The target is a bacterial glutamyl-tRNA amidotransferase. The site is a largely helical surface that mixes charged side chains with exposed aromatic and aliphatic ones.

Target sequence: MKAAMKGGDRPTVSALRLLLSAVHYEEIKQRGELSADEILRTIATLCKQRQEAIEYFSKGGRADLLRQEEAELAALRRFLPEALGEEEVRALIRGSIEEVGAKGLQDLGSVMKRLMPKVAGRSEGKRVSELVKEMLRGA

Starting 64-residue minibinder: MTLRERFERRREEAKELFSPEEFGEDLDIIALAFEDALESNEDLAEAALENYDRRVEALIFKRQ

Predicted starting complex, target first:
């Protein structure tokens, strides 16, 4: 904590404060402590809200706000499970292709719809989309 | 202006701009982060106020 506060890690300490406030808010609402799963869901919700703001700021041409929001998102993601490795992502894609019965690029939307909840917060959506396209082409 | 005065002004402005449905829980969560940080570290309290401002701006863009 102290080392994080020495200016080089202000976004991380700020994100921790936000997370603790979010947990506290939810504990008041349900009149009880959050489980580990509920804490992870809280983190994911905070991340989703920042992702949405990033999209709005990008469309609005607000690079200053975009950079700040990206820093907050990155800091919050440090509290989520470790990012998926490439082979793990490919395995999830294969599973989603099988579940949908996908045969080619015309099925990309269906595959992505099934896949994205499984990789949310653990891999970049554009990269995942490119891998799915690659794997559907080679089918 | 003190950090508290800036925060309270911005919070009042946000309440004038948004319905309770648009306001949601997110602004209240950030407000708690501000209050907690103000008790311990002014720099962190300022970071929370900046976060509050960004969330208000995001809500304004969402309407468009």
């Amino acid at each position: 904590m102290k080392a994080a506060m020495k200016g080089g890690d202000r976004p991380t300490v700020s994100a921790l404060r936000l997370l603790l406030s979010a947990v506290h808010y939810e504990e008041i609402k349900q009149r009880g402590e959050l489980s580990a799963d509920e804490i992870l869901r809280t983190i994911a919700t905070l991340c989703k809200q920042r992702q949405e703001a990033i999209e709005y700021f990008s469309k609005g041409g607000r690079a200053d706000l975009l950079r700040q929001e990206e820093a907050e998102l990155a800091a919050l993601r440090r509290f989520l499970p470790e990012a998926l490795g490439e082979e793990e992502v490919r395995a999830l894609i294969r599973g989603s292709i099988e579940e949908v019965g996908a045969k080619g690029l015309q099925d990309l939307g269906s595959v992505m719809k099934r896949l994205m909840p499984k990789v949310a917060g653990r891999s970049e959506g554009k990269r995942v989309s490119e891998l799915v396209k690659e794997m559907l082409r080679g089918a | 202006m003190t950090l508290r005065e800036r925060f309270e002004r911005r919070r009042e402005e946000a309440k004038e701009l948004f319905s309770p449905e648009e306001f949601g829980e997110d602004l209240d969560i950030i407000a708690l982060a501000f209050e907690d940080a103000l008790e311990s570290n002014e720099d962190l309290a300022e970071a929370a106020l900046e976060n509050y401002d960004r969330r208000v701006e995001a809500l304004i863009f969402k309407r468009q």

Initially, binder helix 2 lies along target Arg17, Ser21 and Tyr25, while helix 3 runs from target Arg10 to Tyr56 and Phe57. All structures and binding outcomes described here are computed predictions, not measurements. Each variant is built on the best design so far, called the parent, and its changes carry forward only if it improves on that parent.

## Variant 1

E25M, D26I and R54Y replace binder residues that form salt bridges with target Lys29, Arg50 and Glu69, respectively. Once these changes are in place, the binder is predicted to bind much more loosely. No reliable pose emerges. Losing these charge pairs together is a plausible cause, but no single change can be blamed.

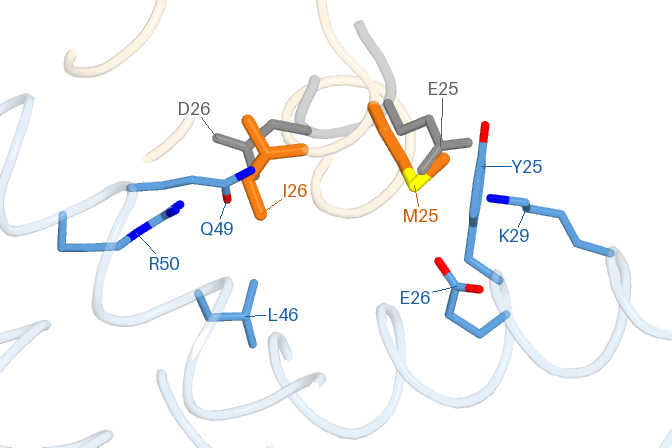
E25M and D26I overlaid on the parent's pose near target Tyr25, Lys29 and Arg50, with old side chains gray, new ones orange and target residues blue. Here and below, any dashes link polar atoms that lie close in one sampled model; the discussion ignores those that don't recur across predictions.

## Variant 2

S40F replaces a serine that hydrogen-bonds to target Arg17. Taken on its own, it appears to disfavor binding strongly in the prediction. The binder cannot be placed with confidence, possibly because this position has no room for an aromatic ring.

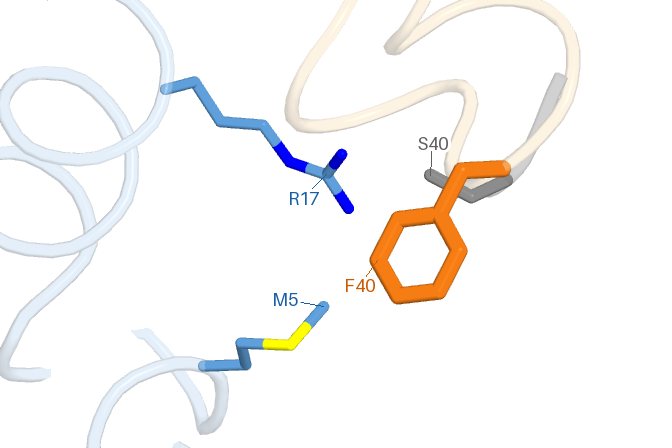
S40F overlaid on the parent's pose beside target Met5 and Arg17.

## Variant 3

D26P, L32T and S40Y alter residues that contact target Gln49 and Arg50, Tyr25, and Arg17, respectively. Engineered into the parent, they greatly loosen predicted binding, and the pose is again uncertain. Tyrosine may be too bulky at position 40, and proline may disturb helix 2, but their effects are not separated.

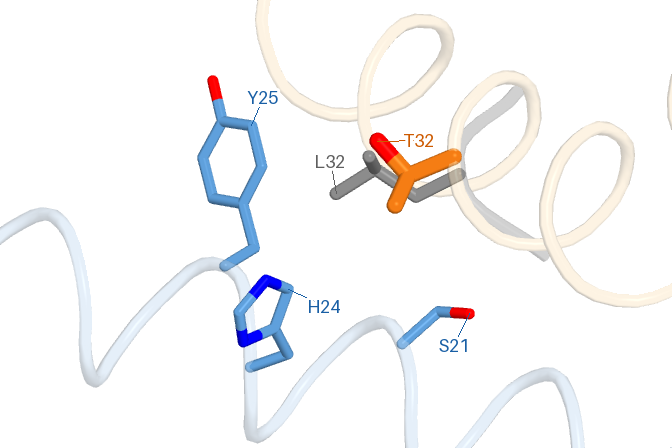
L32T overlaid on the parent's pose near target Ser21, His24 and Tyr25.

## Variant 4

D28M replaces an aspartate resting against target Tyr25, and A33N an alanine whose backbone hydrogen-bonds to target Ser21. With both installed, the binder is expected to bind more loosely. Asn33 contacts Ser21 and Tyr25, but Met28 finds no stable partner, and the pose shifts, separating binder Glu25 from target Lys29. The larger residue at position 33 may displace the helix.

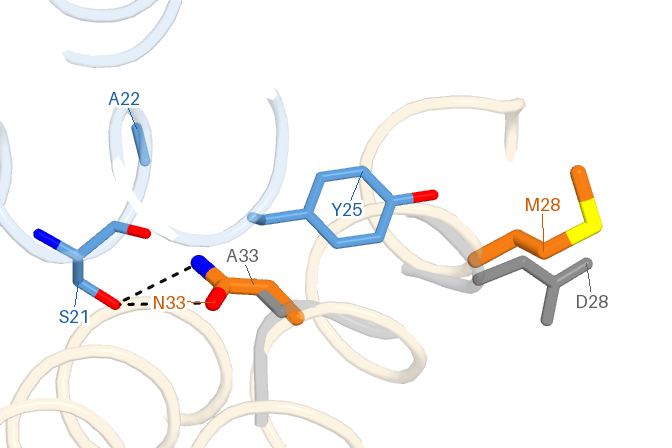
A33N and D28M near target Ser21, Ala22 and Tyr25, with the parent overlaid on the new pose.

## Variant 5

E25D and D26E alter the acids paired with target Lys29 and Arg50, while N51D replaces a hydrogen-bond partner of target Glu72. Taken together, they appear neutral for predicted binding, and the parent stays. Asp25 keeps its salt bridge and Glu26 loses its own. Asp51 pairs with Arg50 but sits near the negative target Glu69, so gains and losses may cancel.

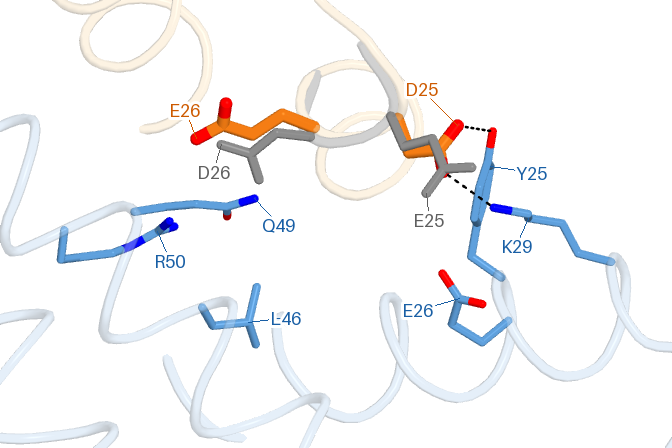
E25D and D26E with target Tyr25, Lys29, Gln49 and Arg50.

## Variant 6

D26Q removes the charge from a residue that touches target Gln49 and pairs with Arg50. Introduced into the parent, it tightens predicted binding and is carried forward. Gln26 keeps the Gln49 contact without the salt bridge. Elsewhere, the backbone of binder Ile29 gains a hydrogen bond to target Ser21, and binder Arg55 pairs with target Glu69, although it also approaches Arg50. The benefit may come from these small adjustments across the interface.

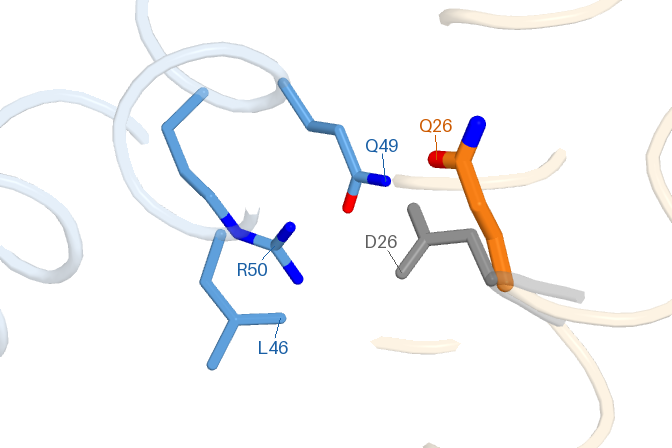
D26Q with target Leu46, Gln49 and Arg50.

## Variant 7

E25D shortens the acid paired with target Lys29, and I29S replaces an isoleucine nestled against target Ser21, Ala22 and Tyr25. Once both are made, modelled binding is far looser. The binder shifts, Asp25 has no steady partner, and Ser29 only grazes Tyr25. Because E25D is tolerated in variant 5, lost hydrophobic packing at position 29 is the likelier cause.

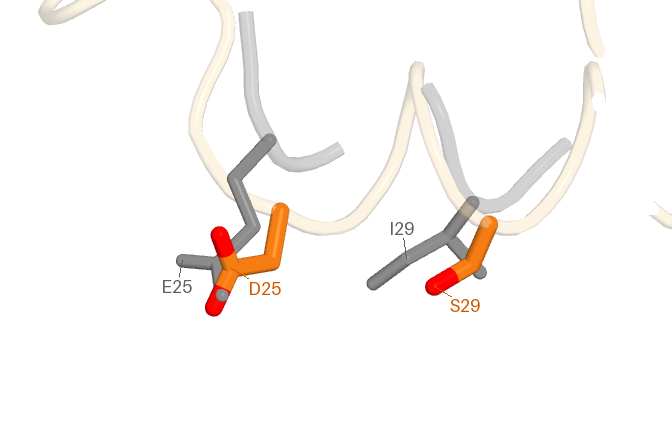
I29S and E25D, with the parent overlaid on the new pose and no target residue near enough to draw.

## Variant 8

E50L replaces a glutamate that forms a salt bridge with target Arg10. By itself, it is predicted to disfavor binding strongly. Leu50 scarcely reaches target Ser14, and binder Ser40 and Asp43 lose hydrogen bonds to target Arg17 and Arg10. The acid probably helps position this end of the binder against the arginines.

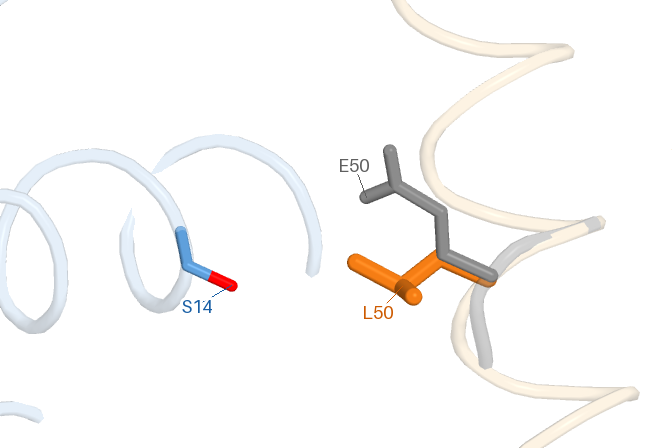
E50L near target Ser14, with the parent overlaid on the new pose.

## Variant 9

K62F replaces a lysine lying against target Tyr56. Built into the parent, it loosens computed binding. Phe62 still touches Tyr56, and binder Glu57 gains a salt bridge with target Arg62, so the contacts do not explain the decline.

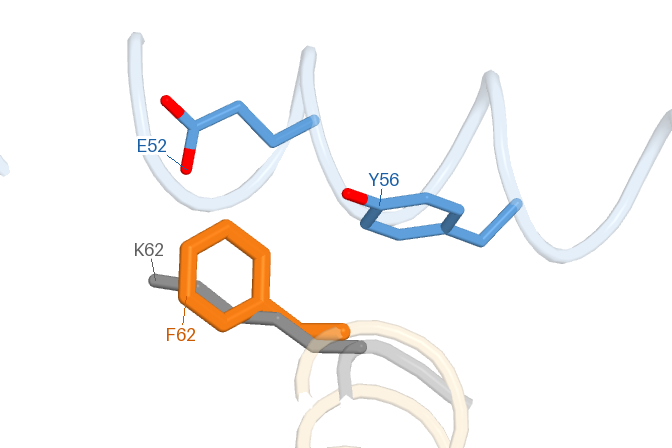
K62F with target Glu52 and Tyr56.

## Variant 10

L44D replaces a leucine touching target Val13, Ser14 and Arg17, and N51Q lengthens the amide bonded to target Glu72. With the pair in place, the binder is predicted to bind more tightly and becomes the parent. Asp44 forms a salt bridge with Arg17, which loses its hydrogen bond to binder Ser40. Gln51 holds Glu72 and also hydrogen-bonds to the Ser14 backbone. Charge pairing, longer reach or both could account for the gain.

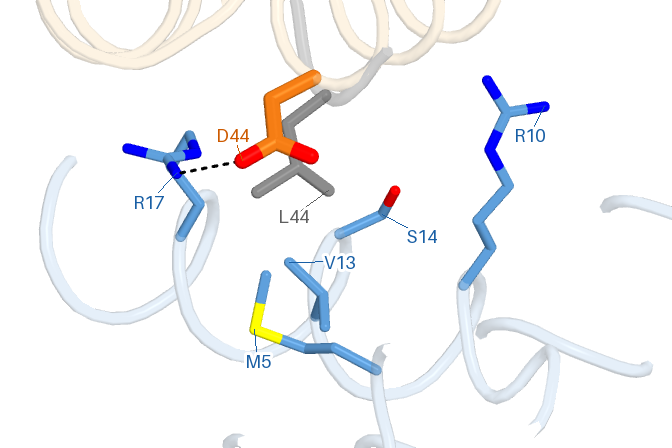
L44D with target Val13, Ser14 and Arg17.

## Variant 11

R54K replaces an arginine that lies against target Phe57 and Leu65, hydrogen-bonds to Gln68, and pairs with Glu69 and Glu72. In isolation, it appears to disfavor binding in the model. Lys54 keeps the salt bridges but loses Gln68, suggesting that arginine's reach and hydrogen bonding matter beyond its charge.

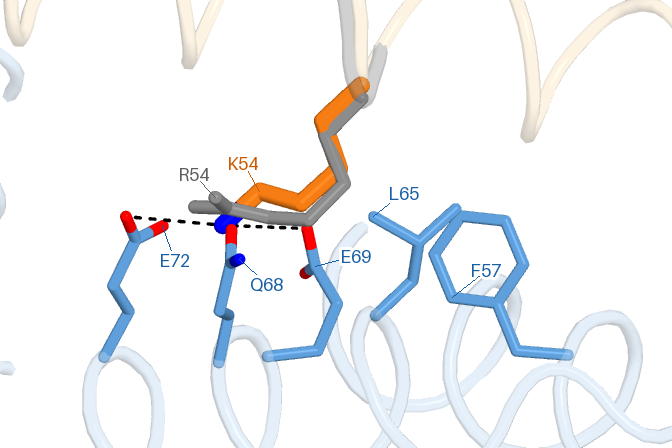
R54K with target Phe57, Leu65, Gln68, Glu69 and Glu72.

## Variant 12

D43E lengthens an acid that now only brushes target Arg10. Engineered into the parent, it roughly preserves predicted binding and is not retained. Glu43 forms a salt bridge with Arg10, perhaps offset by loss of the hydrogen bond between binder Gln51 and target Ser14.

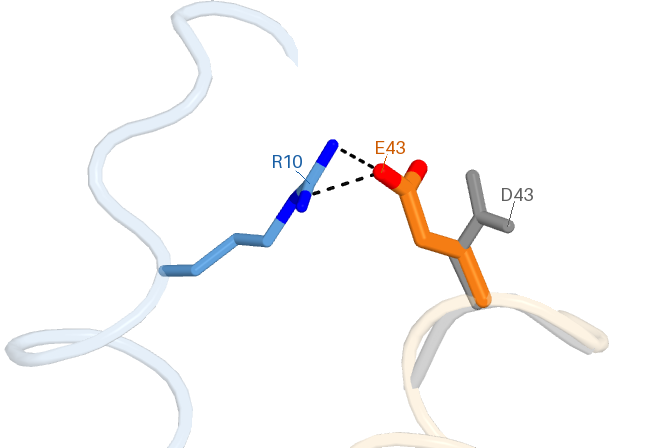
D43E with target Arg10.

## Variant 13

I29A trims the side chain against target Ser21, Ala22 and Tyr25, and F61A the one against target Tyr56, Phe57 and Gly60. Once both are shortened, the binder is expected to bind more loosely. Ala29 touches only Ala22, and Ala61 only Tyr56. Reduced hydrophobic burial at either or both positions is the likely cost.

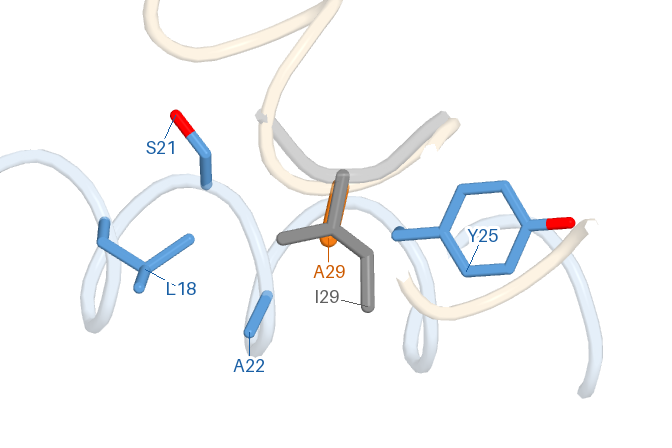
I29A with target Leu18, Ser21, Ala22 and Tyr25.

## Variant 14

D28I replaces the aspartate beside target Tyr25, and Q51K the glutamine linking target Ser14 and Glu72. Together, they are predicted to disfavor binding strongly. Ile28 still meets Tyr25, and Lys51 hydrogen-bonds to Ser14 and pairs with Glu72. Binder Ile29 loses its backbone hydrogen bond to target Ser21, but the contacts hardly explain so large a drop.

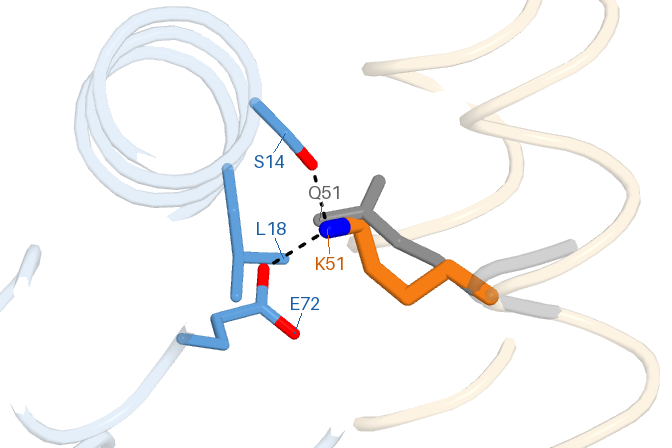
Q51K with target Ser14, Leu18 and Glu72.

## Variant 15

L32M replaces a leucine that skims target Ser21, His24 and Tyr25, and A47L an alanine just touching target Ser14. F61L replaces the ring against target Tyr56, Phe57 and Gly60. Added to the parent, the three tighten predicted binding and are carried forward. Met32 settles against His24 and Tyr25, Leu47 reaches target Arg10 and Val13, and Leu61 retains Tyr56 and Phe57. Binder Gln26 now hydrogen-bonds to target Gln49, and binder Glu50 regains its salt bridge with Arg10. Fuller packing at positions 32 and 47 is a plausible reason, though no change is tested alone.

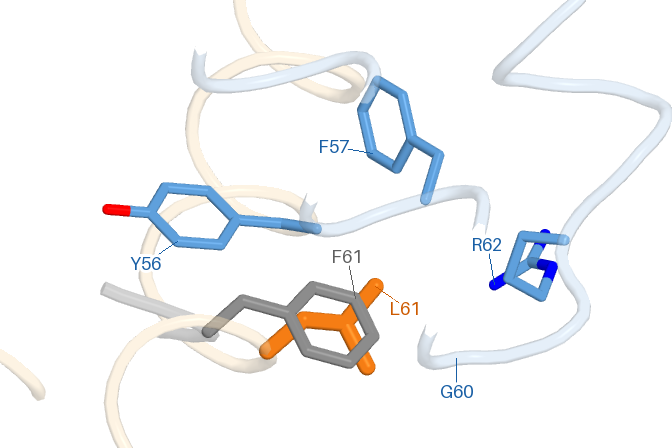
F61L with target Tyr56, Phe57, Gly60 and Arg62.

## Variant 16

E25D shortens the acid contacting target Tyr25 and Lys29, while D53N and I60R alter residues with no lasting target contact. With all three present, the binder is predicted to bind about as before, and the parent stays. Asp25 keeps the Lys29 salt bridge and hydrogen-bonds to Tyr25, while Asn53 and Arg60 remain unengaged, which probably explains the lack of effect.

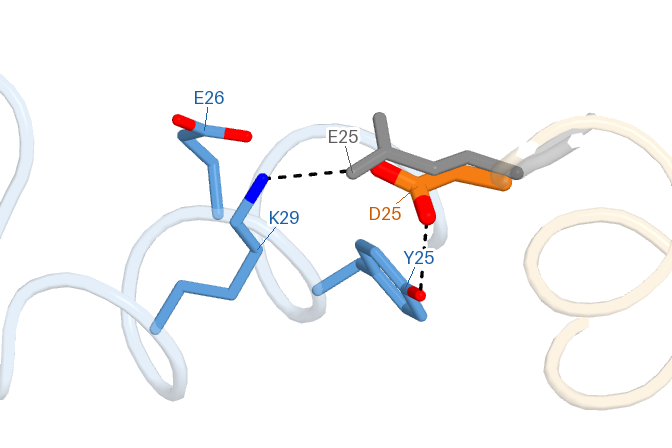
E25D with target Tyr25, Glu26 and Lys29.

## Variant 17

D44Y replaces the acid paired with target Arg17, L61V shortens the leucine against target Tyr56 and Phe57, and K62Y replaces the lysine beside Tyr56. As a set, they appear to disfavor binding strongly in the prediction. Tyr44 lies against target Met5, Val13 and Arg17 without a salt bridge. Val61 and Tyr62 keep their partners, but binder Ala37 and Ala58 lose contact with target Arg17 and Ala53. The missing charge pair may contribute, though its share is unknown.

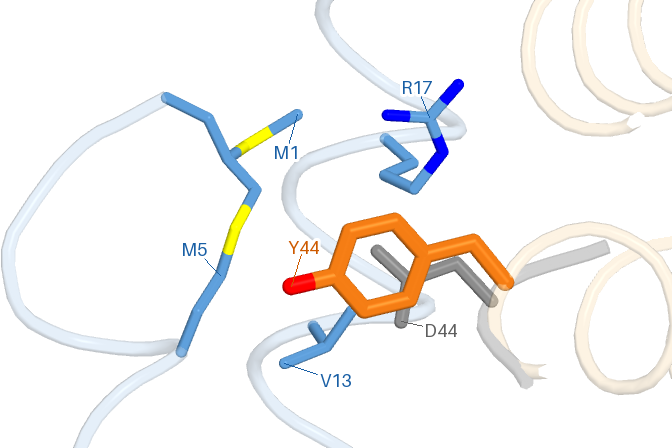
D44Y with target Met1, Met5, Val13 and Arg17.

## The resulting design

Variant 15 is the best overall, carrying D26Q, L32M, L44D, A47L, N51Q and F61L. Its interface is modelled with confidence, and its predicted binding is far better than that of the starting design.

Final sequence: MTLRERFERRREEAKELFSPEEFGEQLDIIAMAFEDALESNEDDAELALEQYDRRVEALILKRQ

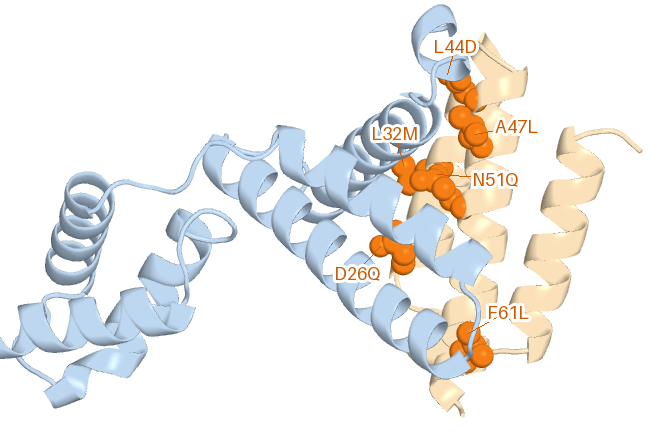
The final complex, with the target pale blue, the binder pale orange and side chains that differ from the start as orange spheres.

## What the predictions favor

On binder helix 2, the predictions favor sizeable hydrophobic side chains, Ile29 and Met32, around target Tyr25, and a neutral glutamine at position 26 facing target Gln49. Either acid at position 25 can pair with target Lys29. Small residues seem to suit positions 33 and 40, where the helix passes target Ser21 and Arg17.

On helix 3, they favor acids at positions 44 and 50 opposite target Arg17 and Arg10, with Leu47 packing between them. Binder Gln51 spans target Ser14 and Glu72, and binder Arg54 combines packing with polar bonds to target Gln68, Glu69 and Glu72. Binder Ala58 and a leucine or phenylalanine at position 61 cover the patch around target Tyr56 and Phe57.

Single changes argue against phenylalanine at binder positions 40 and 62, leucine at 50 and lysine at 54. Combined changes suggest, less firmly, avoiding a small residue at 29, a hydrophobic one at 28, lysine at 51 and tyrosine at 44. Overall, the predictions favor filling loosely packed spots with aliphatic side chains while keeping the charges that face target Arg10, Arg17, Glu69 and Glu72.